User: The target is UPF0225 protein SAMN02745752_01786 from Gammaproteobacteria: MNHQPIPCPCGSGKNLANCCQPLHQGEAARTPEQLMRSRYSAYVLQLADYLLDTWHPETRPKGMNFIDNPDWQKLEVLSSGQQGTRGQVHFKAWYTTPKGLRCLEEKSGFIKQKGRWYYHSGLILEP

The starting nanobody, numbered sequentially like the target, is: EVQLLESGGGEVQPGGSLRLSCAASGFPMWYLPSSWYRQAPGKQREWVSVITANGSTEYAESVKGRFTISRDNAKNTLYLQMSSLRAEDTAVYYCAKSKSTIFSRSESDILYWGQGTLVTVKP

A model of the two together, with the target as the first chain:
Amino acid sequence: MNHQPIPCPCGSGKNLANCCQPLHQGEAARTPEQLMRSRYSAYVLQLADYLLDTWHPETRPKGMNFIDNPDWQKLEVLSSGQQGTRGQVHFKAWYTTPKGLRCLEEKSGFIKQKGRWYYHSGLILEP
Amino acid sequence: EVQLLESGGGEVQPGGSLRLSCAASGFPMWYLPSSWYRQAPGKQREWVSVITANGSTEYAESVKGRFTISRDNAKNTLYLQMSSLRAEDTAVYYCAKSKSTIFSRSESDILYWGQGTLVTVKP
């Protein structure tokens, strides 16, 4: 059998198995950026349980699905940081539409609880 | 591209009912808060109701008990069930998506607007 390494969708330059996949399999993210990259990869790979499990209960959606999931092409992390148990990641996620390449830009907020980071909130920036 | 398309408006007698729909394309209805706003002739647009990603709902005092917001994520559609309609409910109703997962009633926090659907409650 031939196995080709799968590049991580998050754009880190690493293979999936050495980047986001360990997090998808249960390893806790150590930083808000690591969590955000793993969640982007999960949107690409349509890993609903992972997305919900890493979503803070206060804001976790009901009825998640991928019916209108964008055709994600590229992630650009513009900045990230943390102060105590709060984190922020500012990123652009690029996707294709019939009218060409489009961008979703978000400032995401993260909360750390019991050693684990959770996605809490996001602000979509207008183009 | 994101589109929000309202439907279900029309003329109705006082005390009557209507259901408004807002079909979204290019963006999942379940993610950001989804709201209804309305604008009566000669008035500023005002917030009516919101449903957030976790299913929480809120209503303007003027419509509590008469209007129900709901969402069908599989159809990517937002609804407003209106009952016990009054003349003061006459307005163009707009579907809206917030730019933040934390809801704010300010129109500056709205990322996408629909084009509106007219509801007329006859005297």

Model: All structures and binding effects discussed here are computed predictions, not measurements.

User: What does A53Y/T101S do to the nanobody?

Model: Ala53 in CDR2 touches target Pro61 and Lys62, while Thr101 in CDR3 hydrogen-bonds to target Gly122. The mutant scores far below the starting design, our reference, with no reliable binding pose. Tyrosine may crowd the site, but the two effects can't be separated.

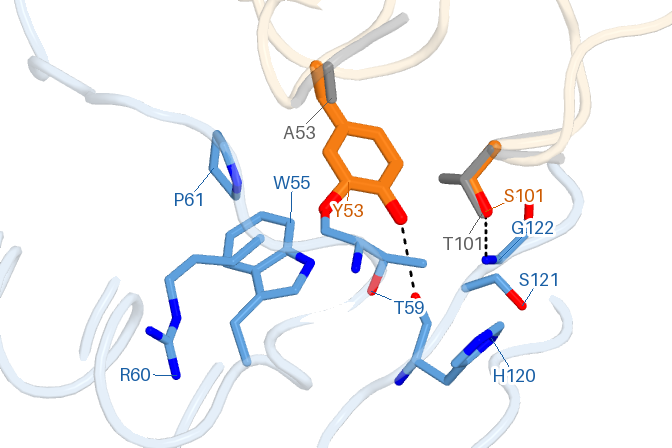
A53Y/T101S near target Pro61 and Gly122, with old side chains gray, new ones orange and target residues blue. In every panel, a dashed line is a polar contact in that particular model; the text counts only contacts that most of the models share.

User: And S100R? Ser100 in CDR3 only grazes target Gly122 and Leu123.

Model: It is predicted to destabilize the complex greatly. No convincing arrangement emerges, and serine's faint contacts don't explain why.

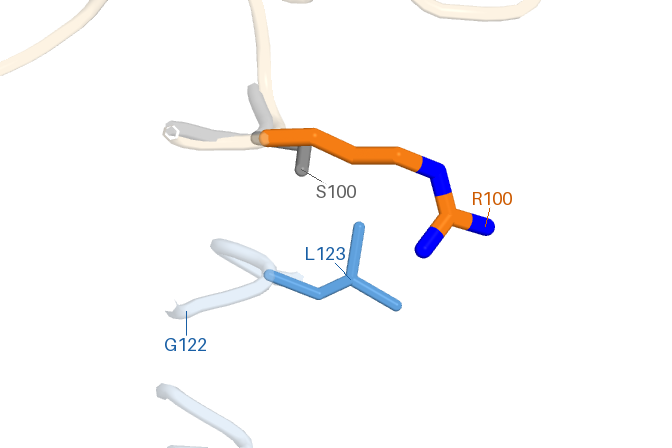
S100R beside target Gly122 and Leu123.

User: What about T101V? Both the backbone and hydroxyl of Thr101 bond to target Gly122.

Model: The calculation strongly disfavors it and cannot place the binder confidently. Valine has nearly threonine's shape, so the missing hydroxyl is the likely cause.

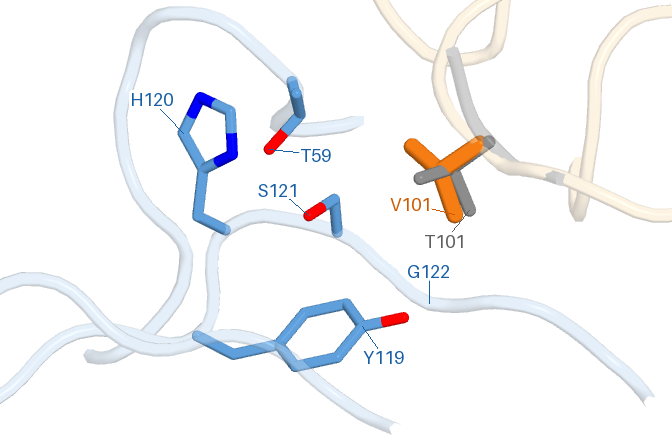
T101V near target Ser121 and Gly122.

User: How does A53M/N54W fare? Ala53 rests on target Pro61, and Asn54 bonds to the backbone of target Glu58.

Model: It scores far below the reference, without a dependable pose. Two bulky residues may be more than this part of CDR2 can accommodate.

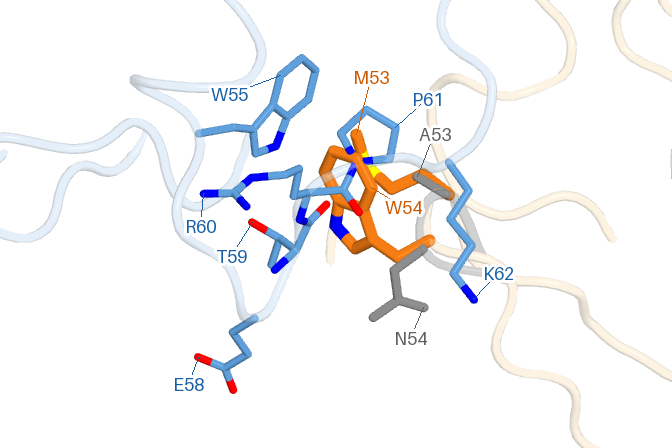
A53M/N54W overlaid on the reference pose, near target Glu58 and Pro61.

User: And T101V/L111Y? Besides the threonine at target Gly122, this changes CDR3's Leu111, which lies against target Ile124 and Glu126.

Model: It is predicted to impair binding severely, leaving the geometry uncertain. T101V does that alone, so this says little about tyrosine.

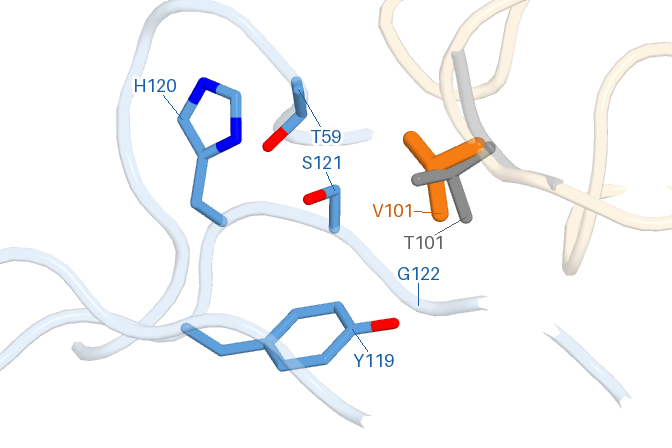
The T101V mutation of this pair, near target Ser121 and Gly122.

User: What if T101R replaces that threonine at target Gly122?

Model: It is heavily disfavored, with no trustworthy pose. Arginine is probably too long to reproduce the hydroxyl's close bond to the target backbone.

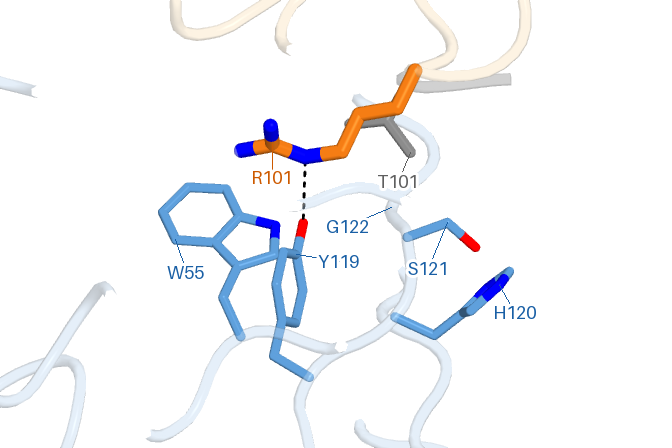
T101R near target Trp55, Ser121 and Gly122.

User: What about L32V/K99V? Leu32 in CDR1 touches target Ile124; Lys99 in CDR3 lies on target Leu123 and pairs backbones with Ile124.

Model: This mutant scores far below the reference, and its placement is unresolved. The shorter valines may not reach across the target strand, though either could be responsible.

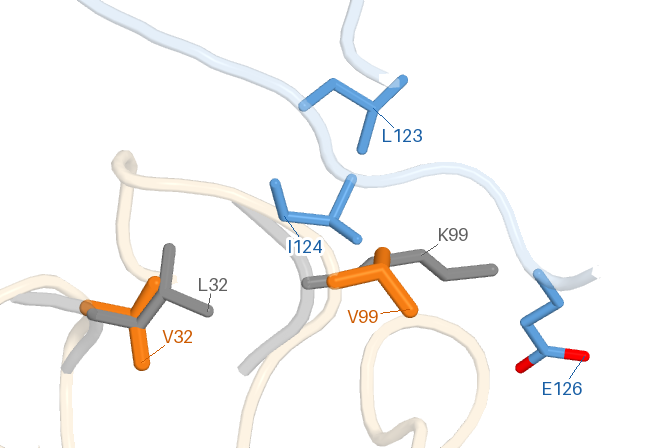
L32V/K99V overlaid on the reference pose, beside target Leu123 and Ile124.

User: And G55E/K99R? Gly55 in CDR2 has no steady partner, while Lys99 meets target Leu123 and Ile124.

Model: It is predicted to stabilize the complex and becomes the reference. Glu55 rests against target Lys62. Arg99 keeps lysine's contacts, adding packing against target Ile124 and a side-chain bond to its backbone. Either that fuller grip or glutamate's complementary charge could contribute.

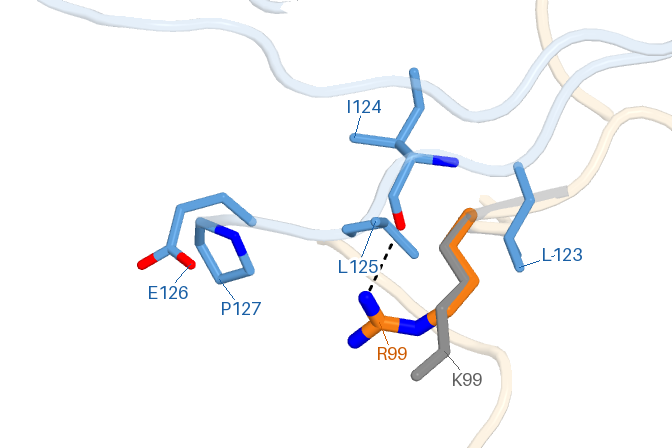
K99R beside target Leu123 and Ile124.

User: From there, what does N54F/L111I do? Asn54 bonds to target Glu58, and Leu111 now touches target Ile124 and Pro127.

Model: The calculation strongly disfavors it and finds no reliable pose. Phenylalanine cannot make asparagine's hydrogen bond, and isoleucine's branching may also fit poorly.

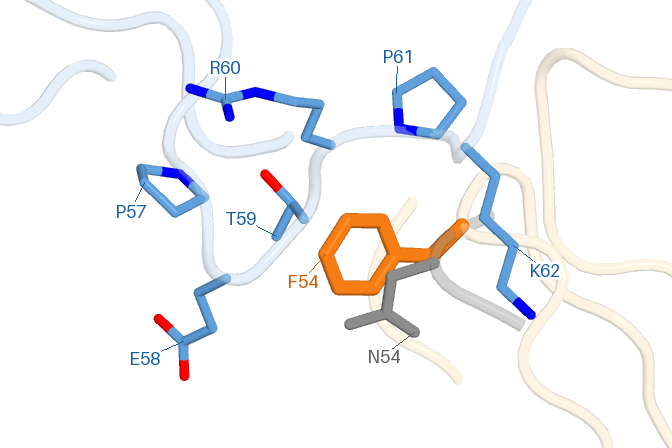
N54F near target Glu58 and Thr59.

User: And T101Q? Thr101 sits against target Ser121 and bonds to Gly122.

Model: It scores far below the reference. Gln101 still touches target Ser121, but the Gly122 bonds vanish, which probably outweighs a new salt bridge between binder Glu1 and target Lys99.

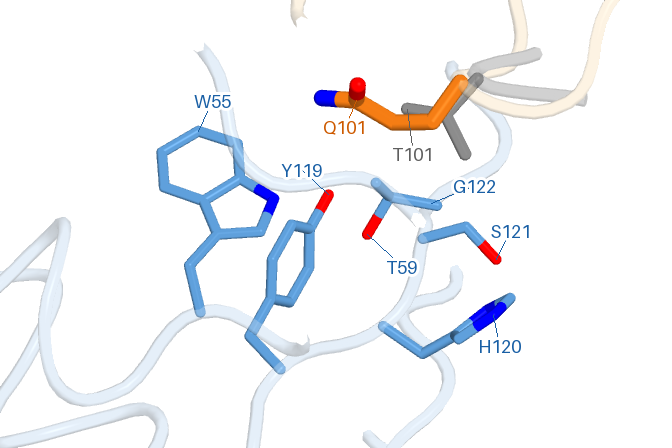
T101Q near target Ser121 and Gly122.

User: What about R99N, where the binder's arginine covers target Leu123 and Ile124?

Model: It is predicted to impair binding greatly. Asn99 retains only the backbone pairing with target Ile124. Binder Ser100 gains contacts with target Gly122 and Leu123, and binder Glu1 a salt bridge to target Lys99, but these apparently cannot replace a long side chain along the strand.

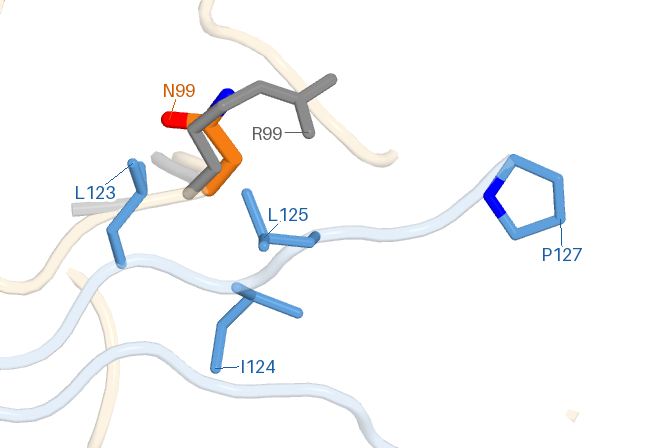
R99N beside target Leu123 and Ile124.

User: How does P28T fare? Pro28 in CDR1 makes no consistent target contact.

Model: It scores above the reference and takes its place. Thr28 hydrogen-bonds to target Asp68 through both backbone and side chain, while binder Asn73 loses a bond to target Asn65. The gain plausibly comes from the backbone NH and hydroxyl that proline lacks.

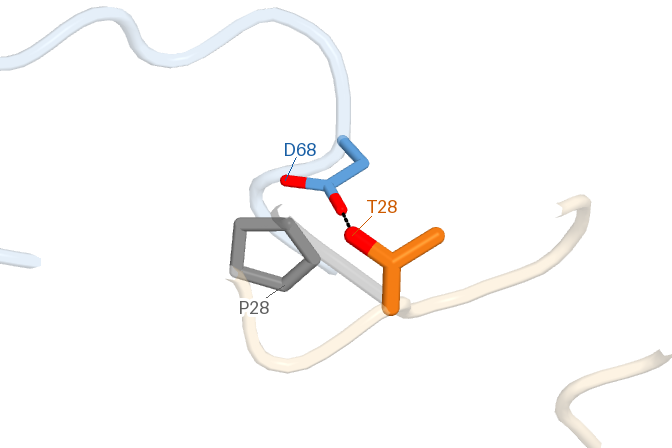
P28T beside target Asp68.

User: And A53S/L111S? Ala53 touches target Pro61, and Leu111 meets target Ile124 and Glu126.

Model: The pair is predicted to destabilize the complex severely, and no clear pose results. Both serines put polar groups at nonpolar contacts, and either might be costly.

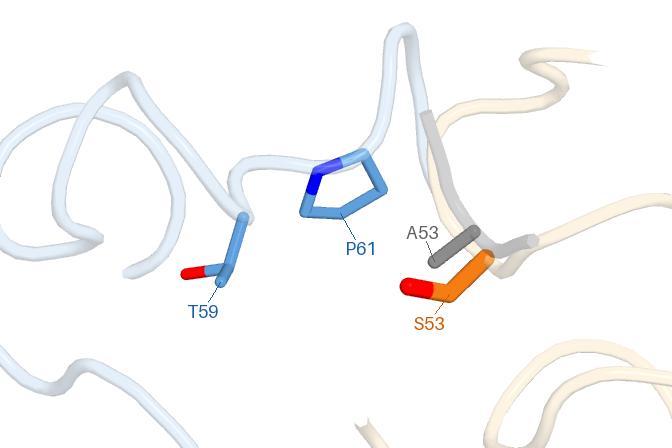
A53S near target Thr59 and Pro61.

User: What does N54E do, given Asn54's bond to the backbone of target Glu58?

Model: It is strongly disfavored, with the binder's position uncertain. Glutamate cannot donate that hydrogen bond and may be repelled by target Glu58.

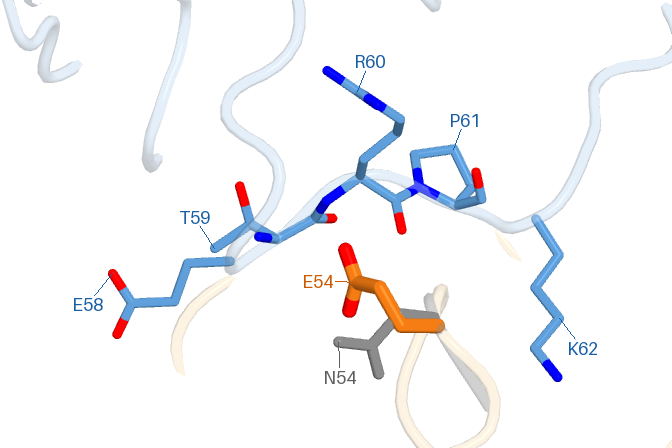
N54E overlaid on the reference pose, near target Glu58 and Lys62.

User: And T28Q/N54Q? Thr28 bonds to target Asp68, and Asn54 to target Glu58.

Model: It scores below the reference. Gln28 touches target Asp68 but bonds to the Asn65 backbone instead, and Gln54 switches to target Thr59. Binder Trp30, Tyr31 and Ala53 gain hydrogen bonds, while binder Phe27 leaves target Pro70, Trp72 and Leu104. The longer side chains may shift the loops at the expense of that packing.

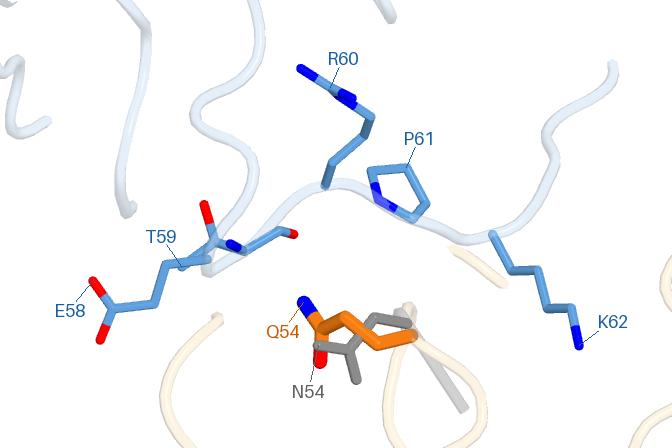
N54Q near target Glu58 and Thr59.

User: What about M29H/S100R? Met29 in CDR1 lies on target Leu104 and Ile124, while Ser100 brushes target Gly122 and Leu123.

Model: It is predicted to improve binding and becomes the reference. His29 keeps target Leu104 and trades Ile124 packing for a hydrogen bond to Glu126. Arg100 settles against target Leu123. Binder Trp30 gains contacts with target Asn65, while binder Phe27 loses target Leu104. Since S100R alone is strongly disfavored in the starting design, its effect may depend on His29 or the intervening mutations.

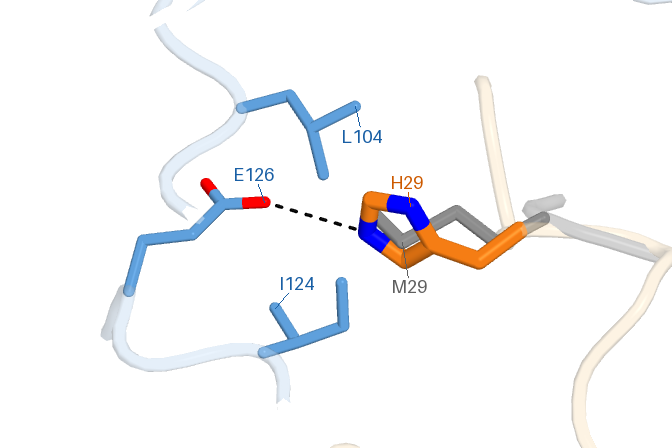
M29H among target Leu104, Ile124 and Glu126.

User: And F27Y/A53G? Phe27 in CDR1 contacts target Asp68, Pro70, Trp72 and Tyr95, and Ala53 touches target Pro61.

Model: It scores about level, so the reference stays. Tyr27 keeps only target Pro70 and Trp72, and Gly53 just skims target Pro61 and Lys62. The contacts don't explain why reduced packing is tolerated.

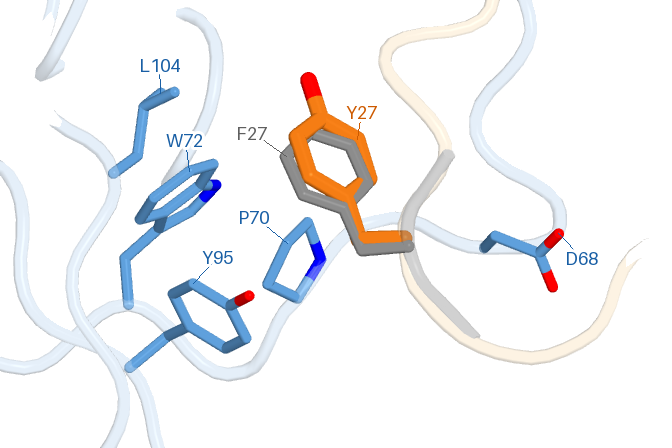
F27Y near target Pro70, Trp72 and Tyr95.

User: Which design comes out best, and what does this target want?

Model: P28T/M29H/G55E/K99R/S100R scores far above the start, with a confidently predicted interface: EVQLLESGGGEVQPGGSLRLSCAASGFTHWYLPSSWYRQAPGKQREWVSVITANESTEYAESVKGRFTISRDNAKNTLYLQMSSLRAEDTAVYYCAKSRRTIFSRSESDILYWGQGTLVTVKP

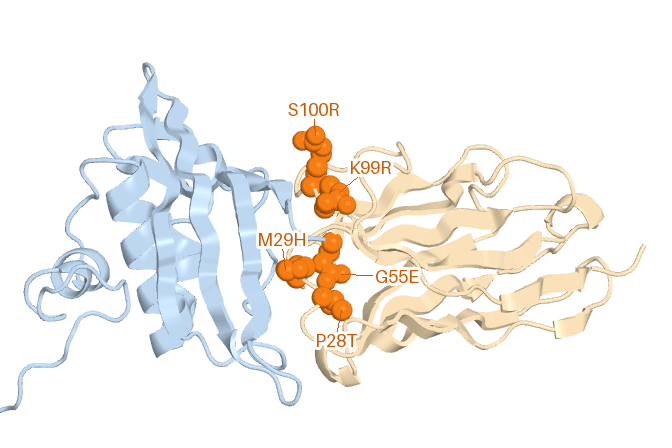
The final complex, with the target pale blue, the binder pale orange and side chains changed from the start as orange spheres.

The predictions favor a CDR3 that pairs backbones with the target strand from Gly122 to Ile124, with a long side chain such as arginine at binder position 99 and threonine's short, hydroxyl-bearing one at 101. Binder Leu32 and Leu111 supply nonpolar cover for target Ile124, while Arg100 appears to suit only some backgrounds.

In CDR1, the favored design sets Phe27 against target Pro70 and Trp72, and Trp30 and Tyr31 against target Trp55, though those two binder aromatics are never varied. Threonine is favored over proline at 28, and His29 offers target Glu126 a polar partner. In CDR2, the predictions favor a small residue at 53, asparagine at 54 and, alongside Arg99, glutamate at 55.

They disfavor valine, arginine or glutamine at binder position 101, asparagine at 99 and glutamate at 54. Bulky residues at 53 or 54 and replacements for either leucine also look risky, although that evidence comes only from paired mutations.